Side-chain changes in a minibinder against a putative arsenate reductase

The target was a putative arsenate reductase from Candidatus Pelagibacterales.

Target sequence: MKKLLFVCTGNSHRSILAESVVNKYHKDKFIGYSAGSKPSGIINKYVIKYLNENNFDTKNLSSKNFNKFLDDKTIFDQVFTVCNNASDEVCPVWPSPEKIVHWDIEDPVYVINDLEKSDKPNREELISIEIHKTYSNLETRINDWIKNYEK

Starting binder sequence: SAEEELRRAVRRAARRNPEVDEEVVEAMVDMFRRARRLGFGERGIEFHREWFKEHGATEEEIEEGVRKARAFLAQ

Backbone model:
């Protein structure tokens, strides 16, 4: 089984979605993990809602620091940074940083936070669409990476 | 334009649900713009179909939106 780590700053949105794609659709050959460079400690509730509504297993998802894996000396076959800030914080401390794949995935946080704080009756519909955009981008990139890996 | 035709079809699918206003219509169109740019057109079509099924659109309205989305994605 190949181990894939996805790192984002908060480990609340993008990296959680990425881990979930691997563990649902690629679990025969891969194990997905996620971590944060500055984890919030809480997964975004709308991300959890989206995953539950789409029949993902959310039981063991958590927001955690990537130092957990460095301290445990966990070996990953590939590390991905899925936001710009995570790349700057992971590369200095990670073994073989030149092997890290960097994906600039648009951050949904500001749009979701603005919508959540609004009085709009349609805010949950808008949030669901925003998460789907981020999820679909990540799923496409993960599927493309795996296709090329298996060549 | 194919985008304007898509917008009109999404608006038609939304018209009977007051919670699916013009802002949601534009968010759905933006999702299809990203789907074309980033290569997830099939996931965009699936999301549109299931989403409007849950939000009160008729089968005819949903399929019109799908046809316009496919035309938009093909450009």
């Amino acid at each position: 089984m190949k181990k894939l780590l996805f790192v984002c700053t908060g480990n609340s949105h993008r990296s959680i979605l990425a881990e979930s794609v691997v563990n649902k659709y690629h679990k025969d050959k891969f194990i997905g993990y996620s971590a944060g460079s500055k984890p919030s400690g809480i997964i975004n509730k709308y991300v959890i809602k989206y995953l539950n509504e789409n029949n993902f297993d959310t039981k063991n998802l958590s927001s955690k620091n990537f130092n957990k894996f460095l301290d445990d000396k966990t070996i990953f076959d590939q590390v991905f940074t899925v936001c710009n800030n995570a790349s700057d914080e992971v590369c200095p401390v990670w073994p073989s940083p030149e092997k890290i794949v960097h994906w600039d995935i648009e951050d949904p946080v500001y749009v979701i936070n603005d919508l959540e704080k609004s009085d709009k009756p349609n805010r949950e519909e808008l949030i669901s669409i925003e998460i789907h955009k981020t999820y679909s981008n990540l799923e496409t990139r993960i599927n493309d990476w795996i296709k090329n890996y298996e060549k | 334009s194919a985008e304007e035709e898509l917008r009109r079809a999404v608006r038609r699918a939304a018209r009977r649900n007051p919670e699916v206003d013009e802002e949601v219509v534009e968010a759905m169109v933006d999702m299809f713009r990203r789907a074309r740019r980033l290569g997830f057109g099939e996931r965009g079509i699936e999301f549109h179909r299931e989403w409007f099924k849950e939000h009160g659109a008729t089968e005819e309205e949903i399929e019109e939106g799908v046809r316009k989305a496919r035309a938009f994605l093909a450009q």

All structures and shifts in binding described here were computed predictions, and none was checked by experiment.

1. The binder change H55N came out behind the starting sequence in the prediction and was dropped. H55, in helix 3, had rested against target E125. The smaller asparagine may have lost that contact, but the variant could not be placed reliably on the target.

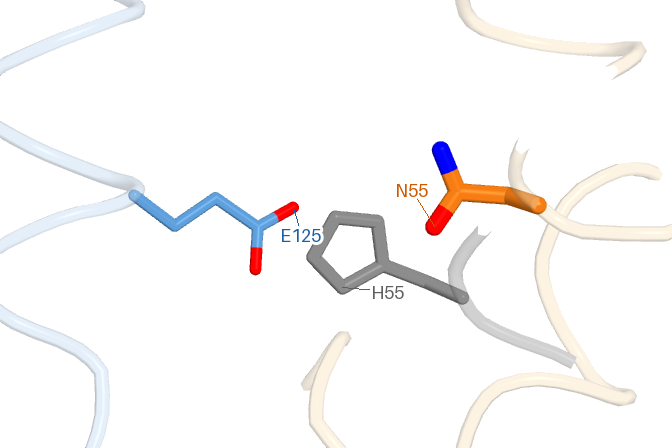
H55N beside target E125, with the old side chain gray, the new one orange and target residues blue. Here and below, any dashes link polar atoms that lie close in one sampled model; the discussion ignores those that don't recur across predictions.

2. R34Q and E54R together were expected to give a stronger binder, which became the parent sequence for further changes. In helix 2, R34 had formed a salt bridge with target E106 but pressed against the like-charged target K133. Glutamine gave up the bridge and hydrogen-bonded to that lysine's backbone. Binder position 54 made no steady contact before or after, so relief of repulsion was a plausible explanation, though neither change was tried alone.

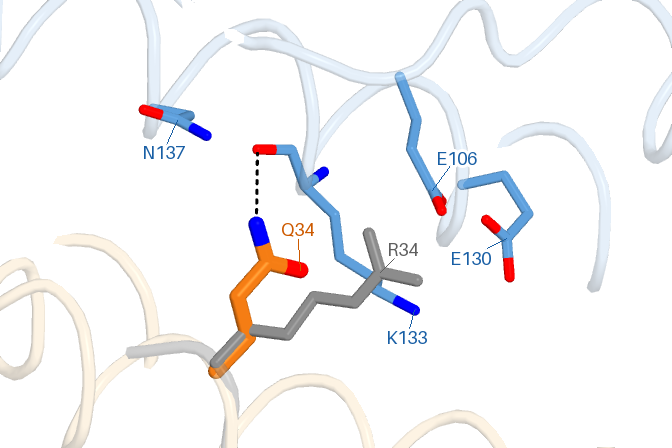
R34Q among target E106, K133 and N137.

3. R43M with F47L, both in helix 3, fell far behind in the prediction and was discarded. R43 had paired with target E139, while F47 lay against target I129 and H132. No dependable complex emerged to show which loss mattered.

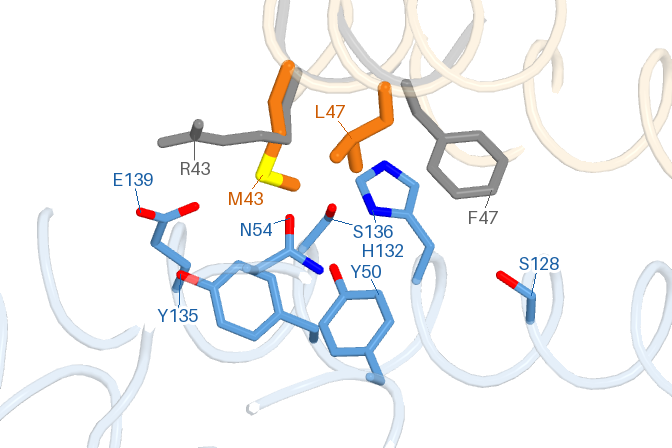
F47L and R43M near target H132 and E139, with the variant overlaid on the earlier design.

4. L38R with R43M came out about level in the prediction, so the parent sequence stayed. R38 added a hydrogen bond to target N137, and M43 traded its salt bridge for contact with target N54 and Y135. This hinted that F47L had been the costlier change in step 3, although R38 could have masked a loss here.

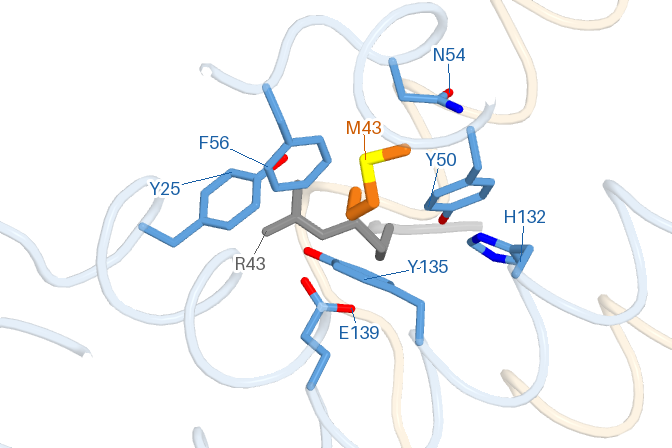
R43M near target N54, Y135 and E139, with the old binder overlaid on the new complex.

5. H55R came out far ahead in the prediction and joined the parent sequence. Histidine had only grazed target E125 in the preceding model, whereas arginine lay against it and formed a salt bridge. A long, positive side chain apparently suited this acidic spot.

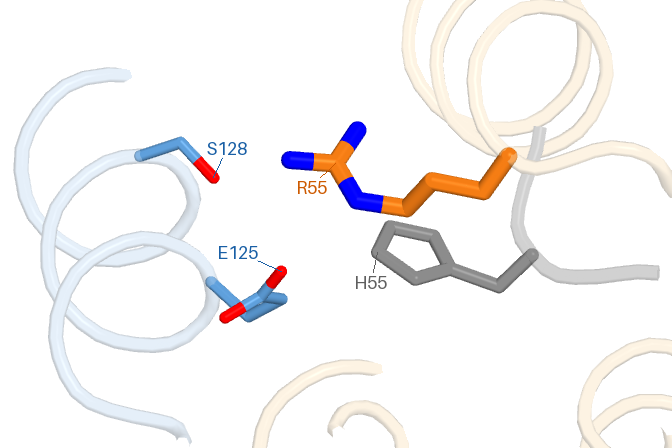
H55R beside target E125 and S128.

6. R43V with W51L was expected to make a much weaker binder and was not kept. In the parent sequence, R43 reached target Y25, Y135 and E139, while valine met only target S136. W51, also in helix 3, had covered target E125 and I129 and hydrogen-bonded to target S128, but leucine held no lasting contact. Both replacements probably lacked the necessary reach.

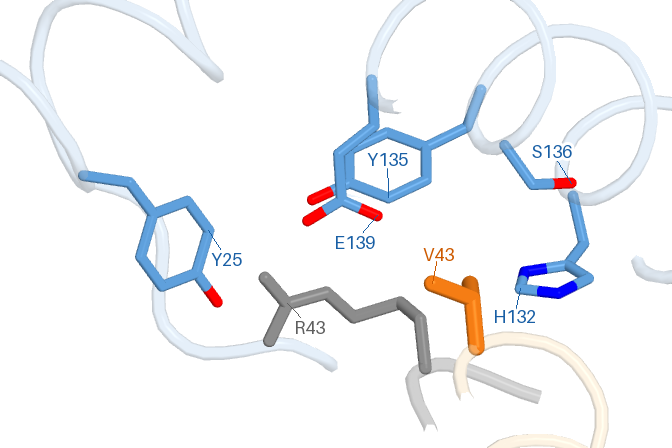
R43V among target Y25, Y135, S136 and E139.

7. The helix 2 changes V24L and M31V landed far behind in the prediction and were dropped. L24 still touched target E125 and L126 but lost target N122, and V31 retained target H132 but lost target K133. Both positions remained hydrophobic, suggesting that shape mattered at one or both.

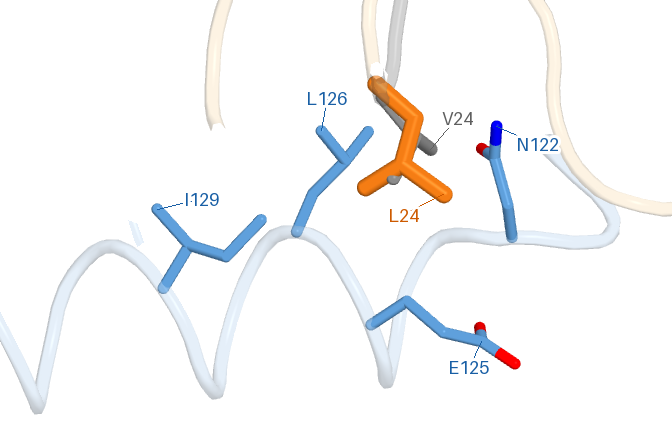
V24L among target N122, E125 and L126.

8. With F40Y and F47L, the binder was expected to be much weaker, and the parent sequence stood. Y40, in the loop before helix 3, gained a hydrogen bond to target E139. L47 kept target H132 and picked up target Y135, but let go of target Y50 and I129. Suspicion again fell on losing the ring at binder position 47, though the tyrosine could have contributed.

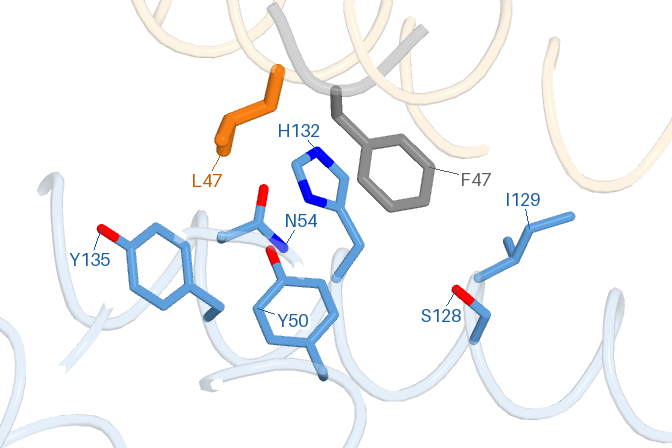
F47L among target Y50, I129, H132 and Y135.

9. R54K left predicted binding about the same and was not adopted. By now, binder R54 in helix 3 touched target E53 and hydrogen-bonded to its backbone. Lysine made a salt bridge to the same residue, apparently an even trade.

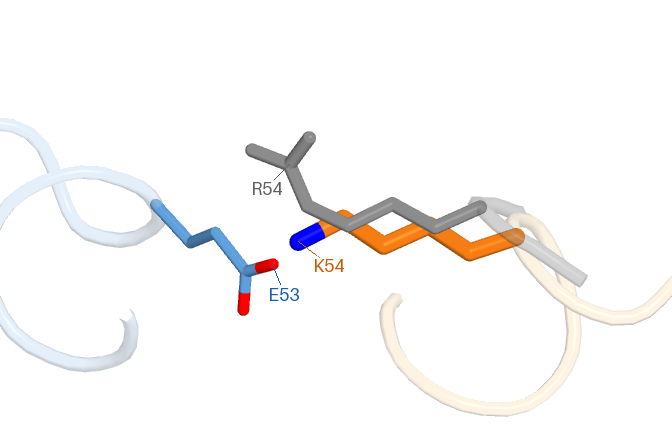
R54K beside target E53.

10. F40R finished roughly even in the prediction and was set aside. Phenylalanine had leaned on target E139, whereas arginine hydrogen-bonded to target T140. This loop position did not seem to require an aromatic ring.

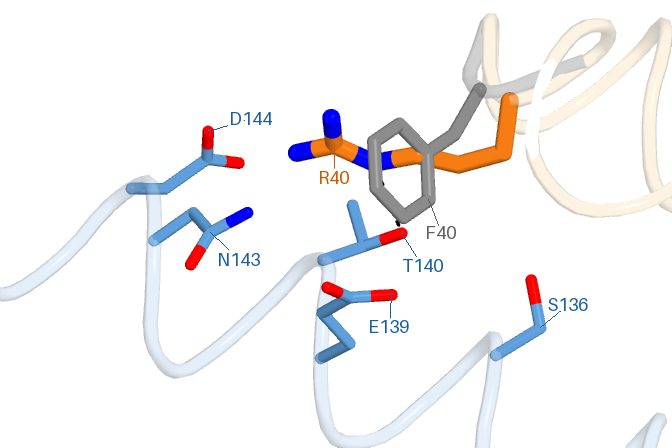
F40R near target S136, E139 and T140.

11. E19N with F47T came out behind in the prediction and was discarded. Binder loop residue E19 had sat against target P121 and E125, which asparagine only brushed. T47 held on to target H132 but lost target Y50 and I129. A new hydrogen bond from binder H48 to target H132 apparently could not make up for the thinner packing.

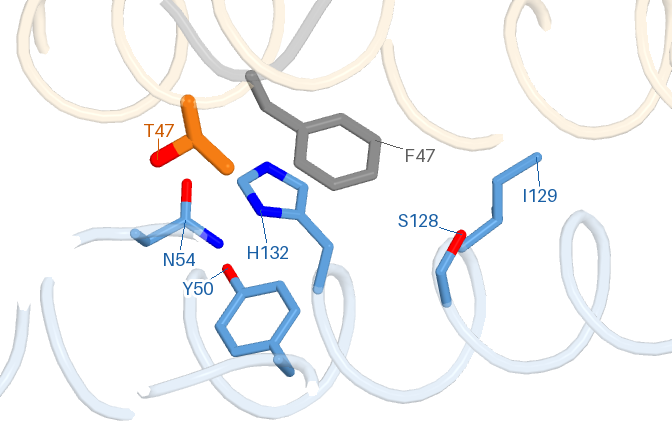
F47T among target Y50, I129 and H132.

12. L38N made little difference to expected binding, and the parent sequence was retained. The helix 2 leucine had contacted target S136, while asparagine scarcely reached target T140. Hydrophobic bulk here probably contributed little.

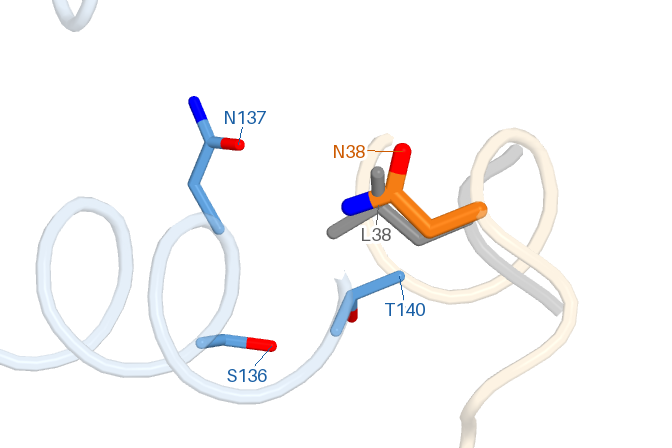
L38N near target S136, N137 and T140.

13. M28Q with F40I roughly tied with the parent sequence in the prediction and was not carried forward. Q28, in helix 2, preserved methionine's contact with target I129, and I40 touched target S136 in place of target E139. Both sites seemed accommodating, unless opposing effects cancelled.

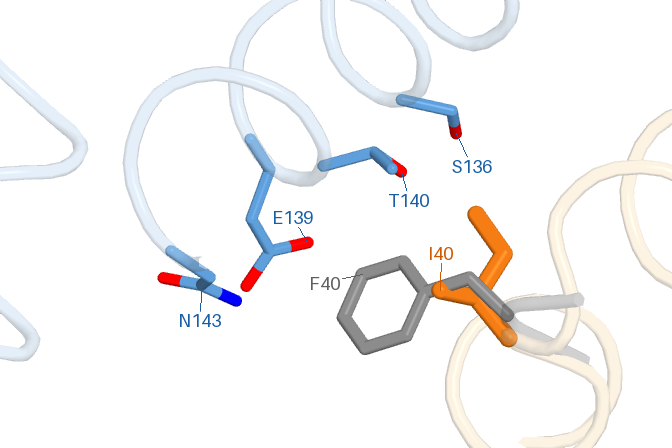
F40I near target S136, E139 and T140.

14. D21S with A27V was expected to yield a far weaker binder and was dropped. Binder loop residue D21 had hydrogen-bonded to target N122, and A27 in helix 2 had nestled against target I129. Serine may have been too short or valine too bulky, but without a trustworthy model of the complex, both remained guesses.

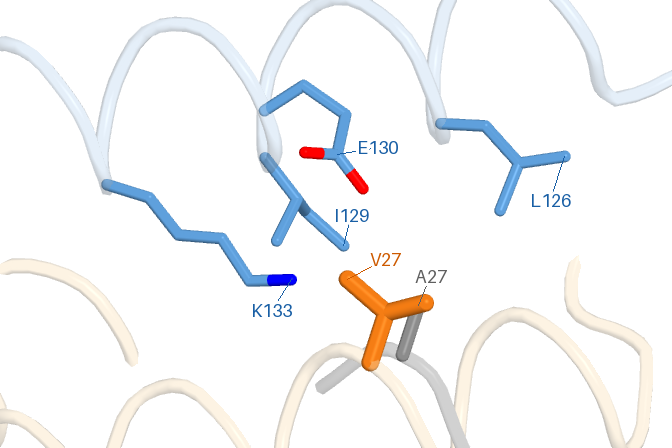
A27V among target L126, I129 and K133.

15. V20K with R55K ended far behind in the prediction and was rejected. Binder loop position 20 lost only a faint contact with target E125, and K55 kept the salt bridge to it, so these contacts did not explain so large a drop. Binder E19 and V24 also slipped off target E125, and binder E23 lost its hydrogen bond to target N122, hinting at a wider disturbance.

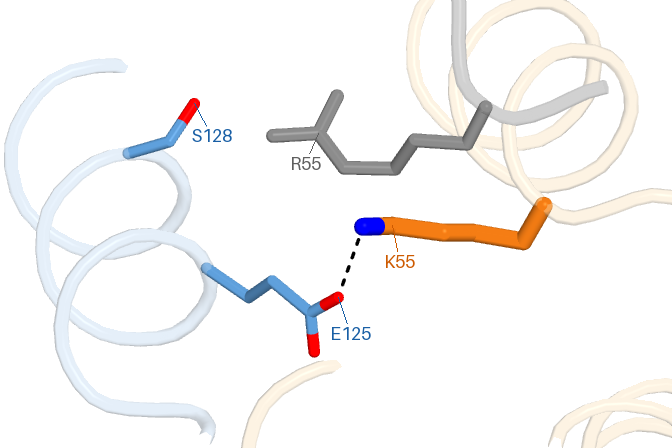
R55K beside target E125 and S128.

16. E19R was expected to bind about as well as the parent sequence and was not kept. Arginine stayed against target E125 but left target P121, while binder R55 lost its close packing with that glutamate. Reversing the charge brought no new salt bridge.

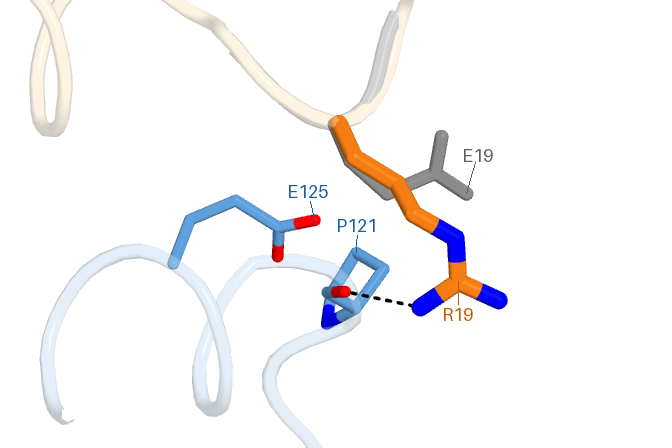
E19R beside target P121 and E125.

17. E23R with F47E came out far behind in the prediction and was abandoned. E23, in helix 2, had made a salt bridge to target K120 and a hydrogen bond to target N122. Arginine might have repelled that lysine, while E47 would have put a charge where the ring met target Y50 and I129. The variant's placement was too uncertain to check either idea.

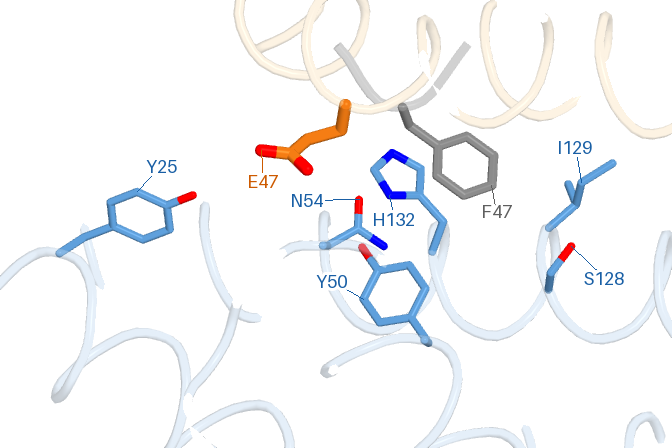
F47E near target Y50, I129 and H132, with the variant overlaid on the earlier design.

18. F40N with E50L came out ahead in the prediction, and both were kept. Where F40 had simply rested on target E139, asparagine hydrogen-bonded to target S136, E139 and T140. In helix 3, binder E50 had lacked a steady partner, whereas leucine settled against target N54. The gain could have come from either change or both.

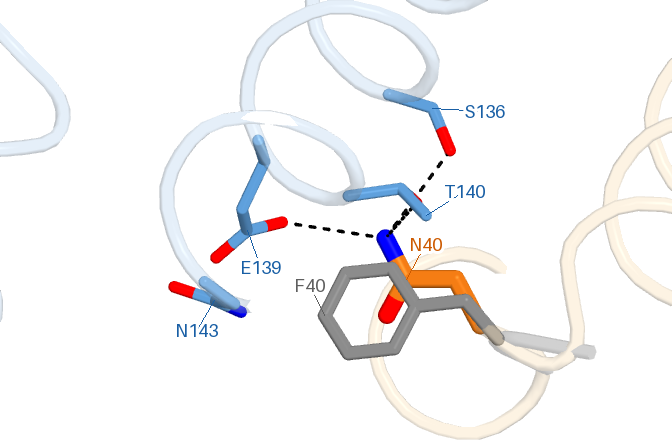
F40N among target S136, E139 and T140.

The best design carried R34Q, F40N, E50L, E54R and H55R. It had a confidently modelled interface and was expected to be a far stronger binder than the start.

Final binder sequence: SAEEELRRAVRRAARRNPEVDEEVVEAMVDMFRQARRLGNGERGIEFHRLWFKRRGATEEEIEEGVRKARAFLAQ

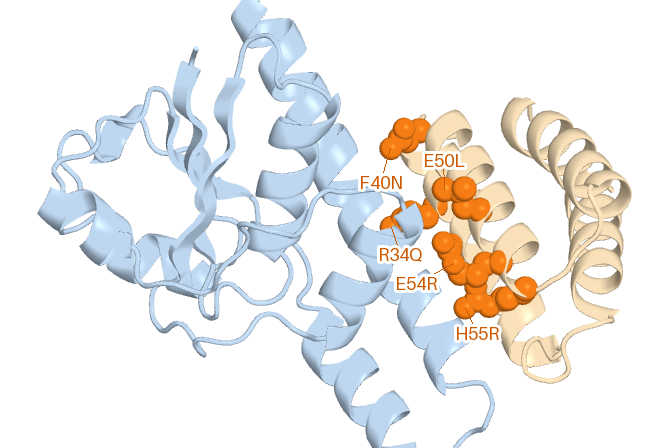
The final complex, with the target pale blue, the binder pale orange and side chains that differ from the start as orange spheres.

For this target, the predictions favored a closely fitted hydrophobic center against the target helix bearing E125, I129 and H132. The binder supplied it with compact V24 and A27, flexible M31, and aromatic F47 and W51. Every variant that altered one of these fell behind, although each carried two changes, so the individual costs remained uncertain.

Around that center, the predictions favored complementary polar groups. The clearest case was arginine at binder position 55, facing target E125. Support for neutral Q34 beside target K133, hydrogen-bonding N40 near target E139, and L50 against target N54 came from paired changes. Either arginine or lysine served at binder position 54, opposite target E53, and the best design retained binder D21, E23 and R43 facing target N122, K120 and E139, respectively.

Binder positions 19, 28, 38 and 40 appeared to leave room for variety. The changes to avoid, by these predictions, were asparagine at binder position 55 and, less certainly, removing the binder's rings at 47 and 51, reshaping its close-fitting helix 2 residues, or adding positive charge at its positions 20 and 23.